How can a binder grip a surface that mixes greasy side chains with acidic ones? Leucine, isoleucine and tyrosine reward being covered, but the glutamates among them are costly to take out of water without a polar partner. That is the problem posed by this site on a YolD-like protein from Streptobacillus, and the binder here is a nanobody.

Target sequence: MDRAKQFMPYSPLKGFYELIHEKEIIPQERMELSEEKYDELNCKINNIKKGDVLKIKWYKEKGYIETLGKVSNIDLETGFIVIIKEKINIEDIVEIEV

Starting nanobody: QVQLVETGGGLVQPGGSLKLSCAASGSLDDYYSIGWYRQAPGKQRELVATMFGGIPLLSEDSVKGRFTISRDNAKNTVYLQMNSLKPEDTAVYYCNAKLRSNPSVNYWGQGTQVTVSS

Here is the predicted structure of the unmutated complex.
Amino acid sequence: MDRAKQFMPYSPLKGFYELIHEKEIIPQERMELSEEKYDELNCKINNIKKGDVLKIKWYKEKGYIETLGKVSNIDLETGFIVIIKEKINIEDIVEIEV
Amino acid sequence: QVQLVETGGGLVQPGGSLKLSCAASGSLDDYYSIGWYRQAPGKQRELVATMFGGIPLLSEDSVKGRFTISRDNAKNTVYLQMNSLKPEDTAVYYCNAKLRSNPSVNYWGQGTQVTVSS
């Protein structure tokens, strides 16, 4: 639009972009885990210590990702684990690999 | 305002069972966590079990296969099923909750006494 300058008012820019980009990324569904998987996860979580190197599969914003790294902090009462600089809420975890 | 009402405590013989209930105000979906702590006489309050969303997390003592935490979204209630009770389980059991809107703030119920006596 350099040739035309900014002559088009976007006086609702939000509405215009929403109409054009209705196909925004659909979030991945959250997984449902069996009781056996929850028990396994619980056991692993209770044994995590600061300094452990882990790979955690967890839900972040729009879908599952895997984070690999050294545990820098753990707070089971508040319900999170920090791997390097990533704060991972326990409610979002579906898999832990040691 | 958060209201947490515990019920289900009482006196039970060793080997017995109790089921504690924590009825929470509003929807359970508004809570970041809701669960159970206990405090025995002369001891520090300790975590027993909590729900982070739908994920149960049990302390190591609870994982010995005796305690189970569960929730009923329709009743906005979290339960602690305690089986094979021992005198060492004698304590005041407190419901604790954190809201998703401000998870740094703890809300506590009044507590319910559990006494396991031979």

Numbering runs sequentially along each chain, without an antibody scheme. All structures and changes in binding described here are computed, not measured.

At the start, the nanobody's CDR2 loop lies against the target's helical Y38, I45, I90 and E91, and against its L76 to G79 stretch. Framework residues Y37 and L47 rest on target E77, while CDR1 and CDR3 add polar contacts. Each candidate carries a mutation in the nanobody and is compared with the incumbent, the best design so far.

## Tyrosine at 58

What does L58->Y do in CDR2, where the leucine's backbone hydrogen-bonds to target N46? The candidate ranks lower and has no reliable placement on the target. Tyrosine has the same backbone groups, so the contacts do not explain the loss.

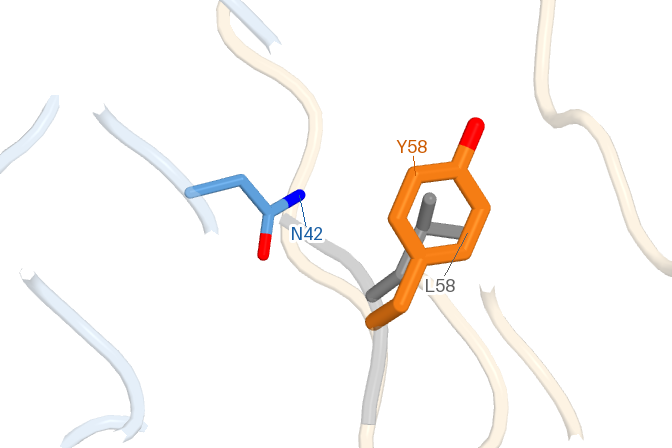
L58->Y overlaid on the earlier pose near target N42, with the old side chain gray, the new one orange and target residues blue. Throughout, dashed lines are the polar contacts of just the one model drawn; only those that persist from model to model count as bonds in the text.

## Asparagine at 57

Can L57->N replace a CDR2 leucine that nestles against target I45 and L76? The mutation is predicted to be harmful, and the binding mode becomes uncertain. Asparagine is similar in size, but its polar amide is probably a poor partner for these hydrocarbon side chains.

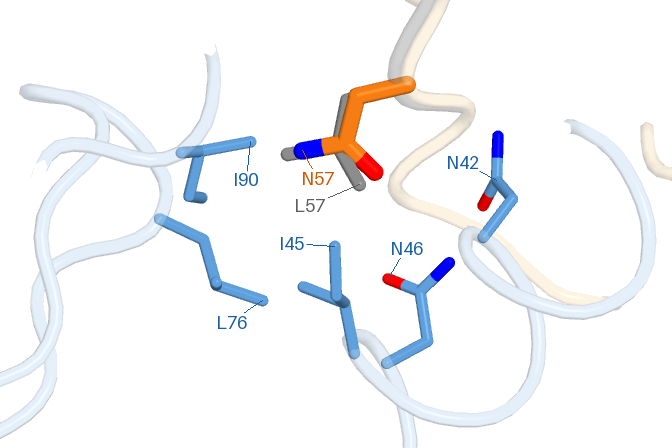
L57->N on the earlier pose, with target N42, I45, N46, L76 and I90.

## Glycine at 52

What follows when F52->G removes the CDR2 ring lying against target T78, G79, I90 and E91? The modelled interface deteriorates, and no dependable complex emerges. The ring spans the target's loop and helix, and glycine presumably leaves that space empty.

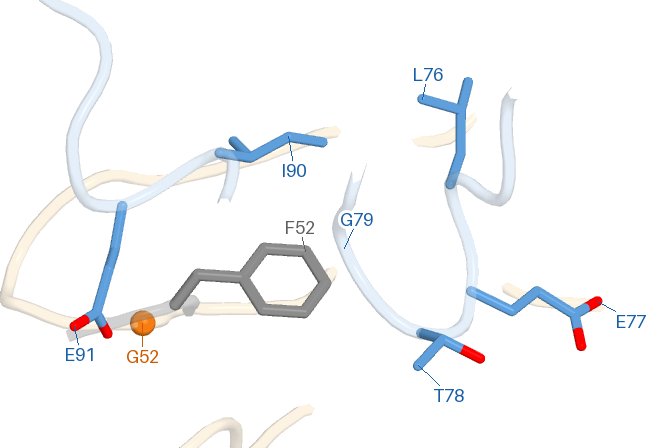
F52->G on the earlier pose, with target L76 to G79, I90 and E91.

## Leucine at 52

How does F52->L fare on that same patch around target T78 and I90? It is expected to reduce affinity, with the pose left in doubt. Leucine is hydrophobic but shorter and branched, which suggests that the patch needs the reach or flat face of a ring.

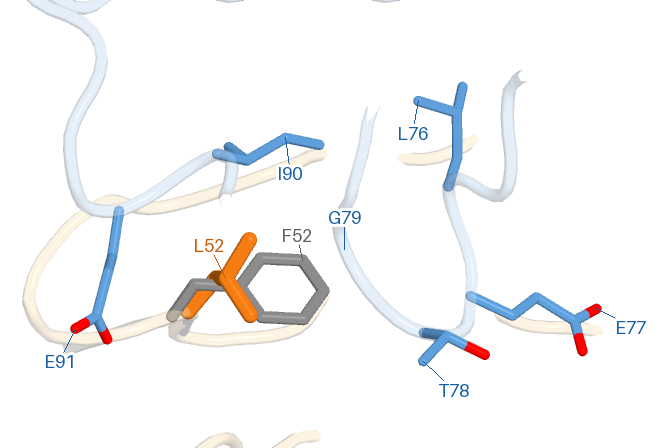
F52->L on the earlier pose, beside target L76 to G79, I90 and E91.

## Phenylalanine at 53

What comes of G53->F, at a CDR2 glycine that only grazes target E91? This candidate ranks lower, without a convincing docked arrangement. A bulky ring may crowd the target here, or disturb a loop shape that depends on glycine's flexibility.

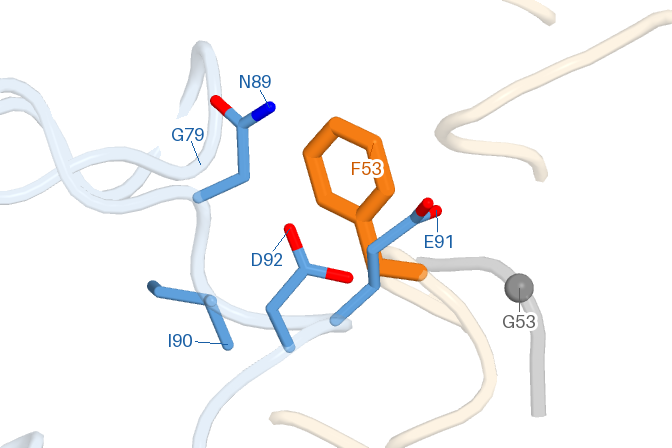
G53->F on the earlier pose, with target G79 and N89 to D92.

## Tyrosine at 100

How does R100->Y affect CDR3, whose arginine forms a salt bridge with target E91? The change is predicted to be harmful, and the nanobody's position is unresolved. Neutral tyrosine cannot balance the glutamate's charge, which is the likely cost.

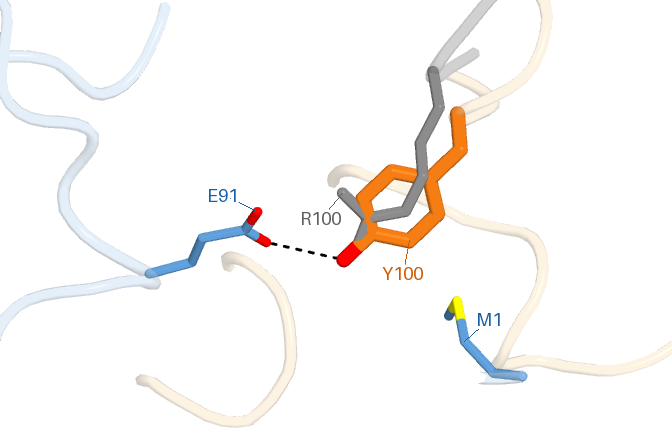
R100->Y, with target M1 and E91.

## Histidine at 98

What about K98->H, where the CDR3 lysine just brushes target E77? The modelled interface deteriorates, leaving no trustworthy pose. Histidine is shorter and mostly uncharged, so it may give up a useful attraction to the glutamate, though so light a contact is thin evidence.

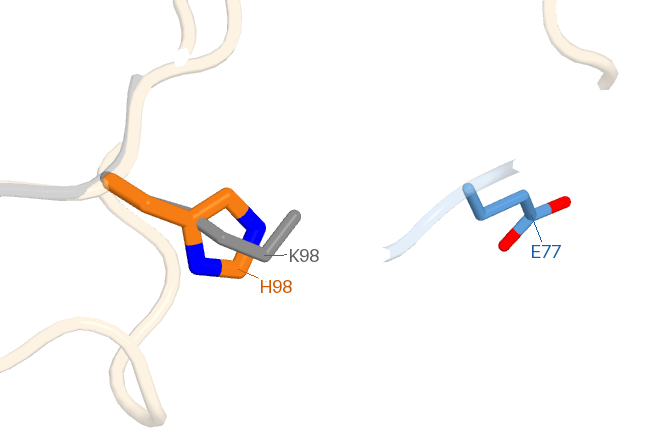
K98->H on the earlier pose, near target E77.

## Glutamine at 58

Does L58->Q suit the position whose backbone bonds to target N46? It ranks below the incumbent and cannot be placed with confidence. Glutamine is flexible and far less bulky than tyrosine, so ring size alone is unlikely to explain this position's sensitivity.

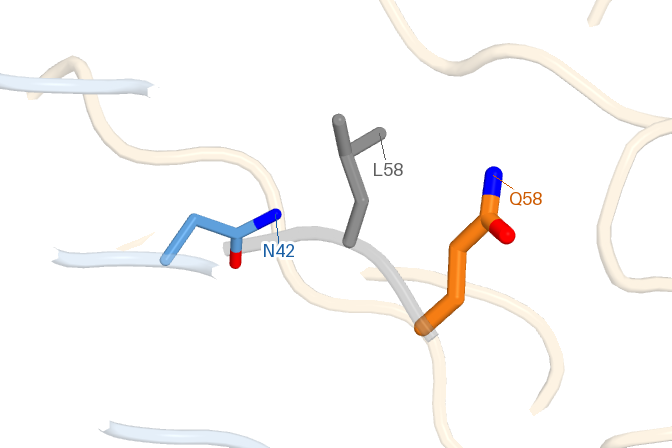
L58->Q, with target N42.

## Arginine at 52

What happens when F52->R puts a positive charge in place of the ring touching target T78, G79, I90 and E91? Affinity is expected to fall, and the pose is unreliable. Despite the nearby glutamate, a flexible charged chain probably cannot reproduce the ring's packing.

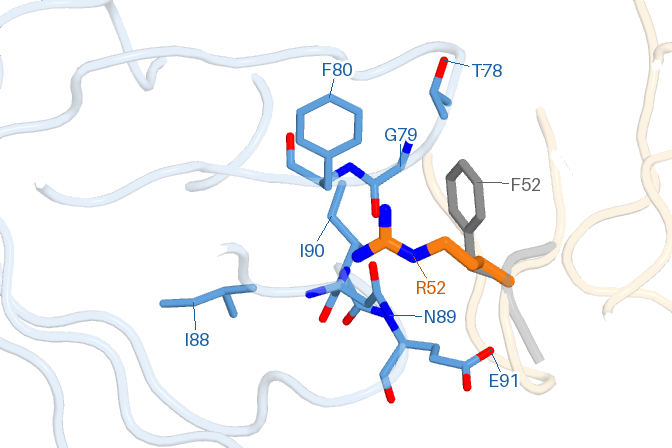
F52->R on the earlier pose, with target T78 to F80 and I88 to E91.

## Tyrosine at 57

How does L57->Y change the fit where leucine meets target I45 and L76? The candidate ranks lower, with no well-defined binding mode. Together with the asparagine result, this suggests a preference for a nonpolar side chain of moderate size.

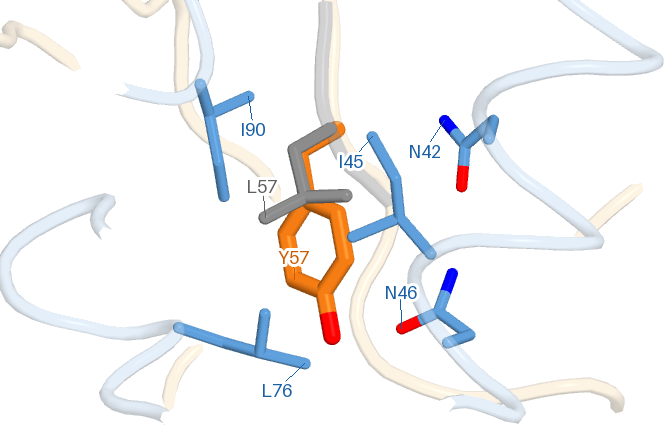
L57->Y on the earlier pose, among target N42, I45, N46, L76 and I90.

## Glycine at 59

What is the effect of S59->G, at a CDR2 serine that scarcely reaches target N46? It is predicted to be harmful, and the docking is uncertain. That faint contact explains little, although glycine might loosen the neighbouring backbone.

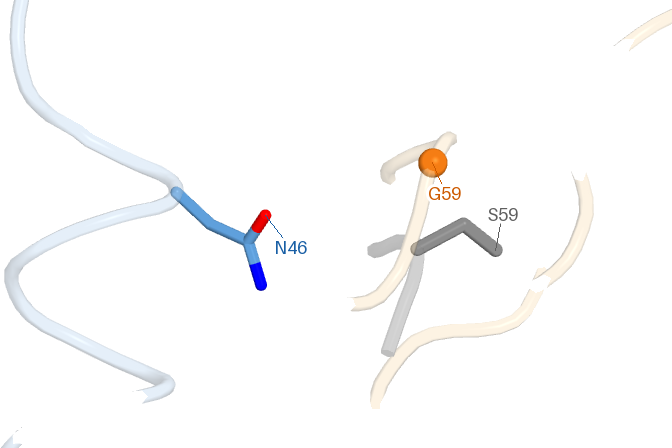
S59->G, with target N46.

## Lysine at 58

Where does L58->K leave the residue that offers its backbone to target N46? The modelled interface deteriorates and lacks a credible pose. With tyrosine, glutamine and lysine all behind leucine, its nonpolar side chain may help position the loop, but the contacts do not settle this.

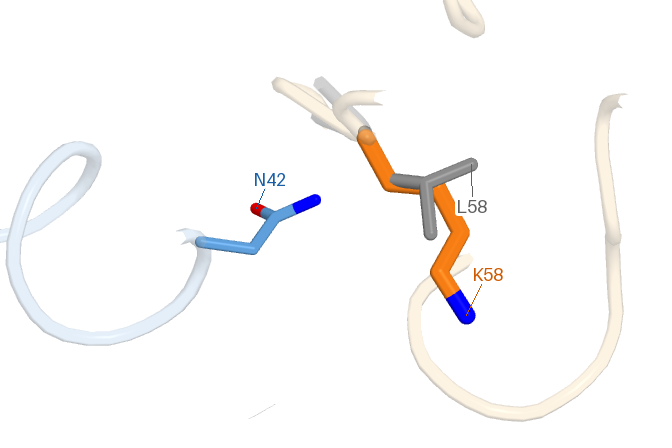
L58->K on the earlier pose, near target N42.

## Arginine at 32

What does Y32->R do in CDR1, where tyrosine hydrogen-bonds to the backbone of target T78 and G79? The candidate ranks far higher and becomes the incumbent.

Arginine keeps those backbone bonds, adding a hydrogen bond to target N89 and a salt bridge with E91. Its charged tip can donate hydrogen bonds in several directions, which probably suits this cluster of acceptors. Packing shifts too: nanobody L47 and F52 gain target L76, and F52 gains E77, while P56 loses target Y38 and L57 loses I45.

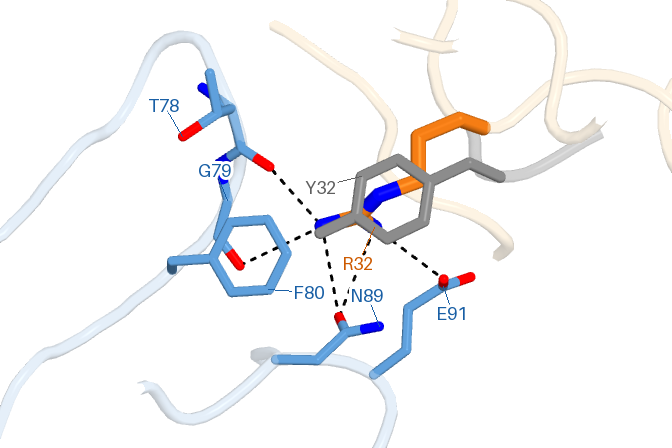
Y32->R, with target T78, G79, F80, N89 and E91.

## Arginine at 54

With R32 in place, how does G54->R affect a CDR2 glycine whose backbone bonds to target Y38? The mutation is predicted to be helpful and is carried forward.

The arginine lies against Y38 and forms a salt bridge with target E35, although nanobody G53 loses a backbone hydrogen bond to E91. The long side chain likely helps by covering the aromatic ring while bringing positive charge to an acidic helix.

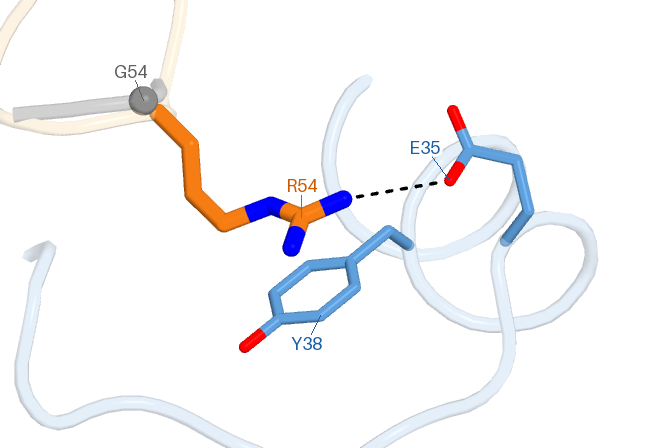
G54->R, with target E35 and Y38.

## Leucine at 53

On the incumbent carrying R32 and R54, what does G53->L do at the glycine's glancing contact with target E91? It is expected to reduce affinity sharply, so the incumbent stays.

Both the leucine and nanobody R32 now press against E91, but F52 loses its packing on target L76, E77 and I90. Added bulk seems to trade the ring's fit for greasy contact with a charged residue. The phenylalanine result likewise suggests little room here.

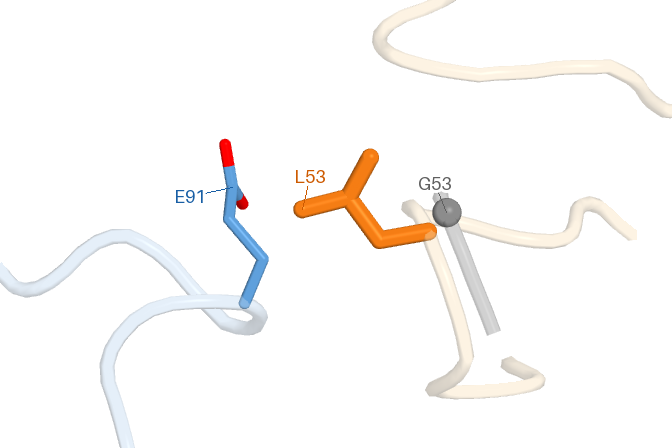
G53->L, with target E91.

## Alanine at 56

What follows from P56->A, where the CDR2 proline rests on target N42 and makes a backbone hydrogen bond to N46? The modelled interface improves, and this candidate takes over as incumbent.

Alanine's backbone bonds to both N42 and N46. Elsewhere, the nanobody's G53 and R54 gain backbone bonds to target E91 and N42 respectively, and I55 gains packing on L41. F52 loses target E77, and R54 loses its salt bridge with E35. Unlike proline, alanine has a backbone NH to donate, and removing the ring probably lets the loop settle against the helix.

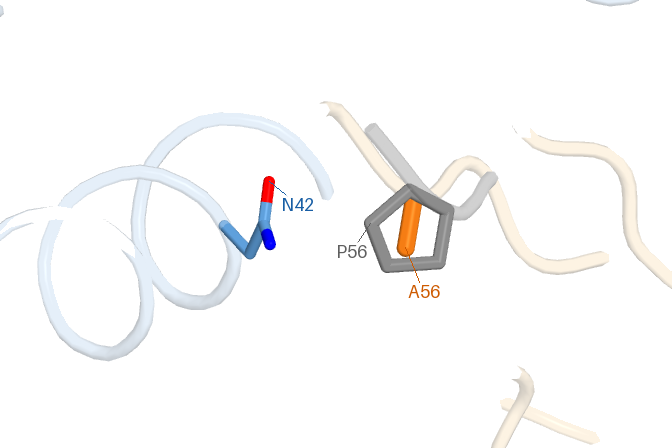
P56->A, with target N42.

## Tyrosine at 52

With R32, R54 and A56 present, what does F52->Y do to the ring against target T78, G79, I90 and E91? It is predicted to be harmless but no real gain, so phenylalanine is retained.

Tyrosine hydrogen-bonds to the target backbone from L76 to G79, and nanobody L57 regains I45. The ring still packs on T78 and G79, but no longer on I90 and E91. The new bonds may merely offset that loss and the cost of burying a hydroxyl.

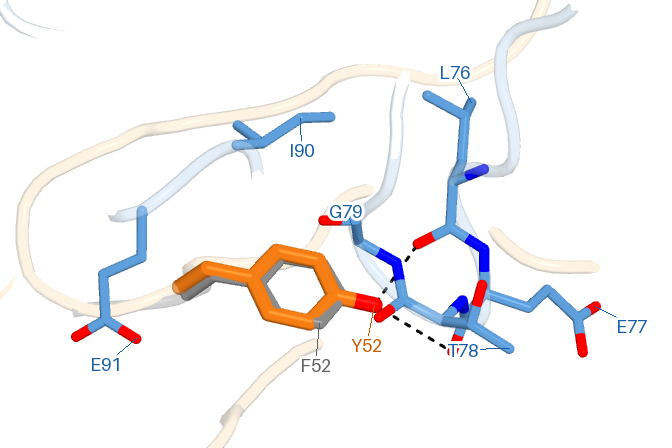
F52->Y, with target L76 to G79, I90 and E91.

## What the target asks of a binder

The best design carries Y32->R + G54->R + P56->A. It ranks far higher than the starting nanobody, and its interface is predicted with confidence.

Final sequence: QVQLVETGGGLVQPGGSLKLSCAASGSLDDYRSIGWYRQAPGKQRELVATMFGRIALLSEDSVKGRFTISRDNAKNTVYLQMNSLKPEDTAVYYCNAKLRSNPSVNYWGQGTQVTVSS

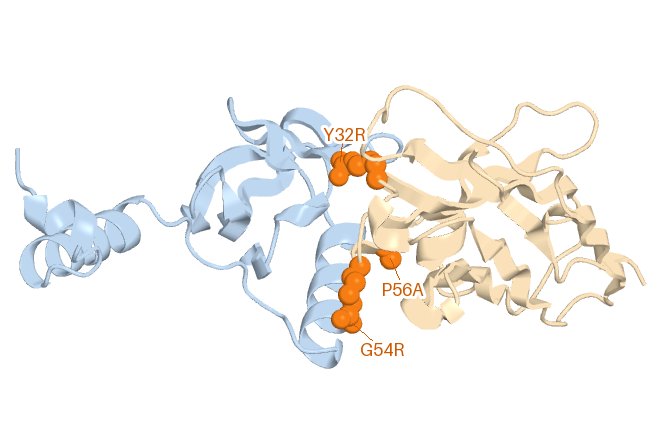
The final complex, with the target pale blue, the nanobody pale orange and the changed side chains as orange spheres.

The predictions favor positive, hydrogen-bonding side chains near the target's glutamates. Nanobody R32, the largest gain, links the target's T78 and G79 backbone with N89 and E91. R100 also pairs with E91, while K98 bonds to the backbone of E77 and framework Y37 also bonds to that residue.

For packing, they favor an aromatic ring at nanobody position 52 and leucine at 57, against target L76 and I90. Nanobody I55 covers target Y38, L41, I45 and I90, and L47 adds to the cover on L76. Arginine suits position 54, where it lies on target Y38, though its salt bridge with E35 is absent from the final model.

CDR2 also binds through its backbone in the model, reaching target N42, N46 and E91. The predictions favor glycine at 53, alanine over proline at 56, leucine at 58 and serine at 59. They argue against bulk at 53, non-aromatic residues at 52, polar or larger replacements at 57 and 58, and giving up the positive charge at 98 or 100.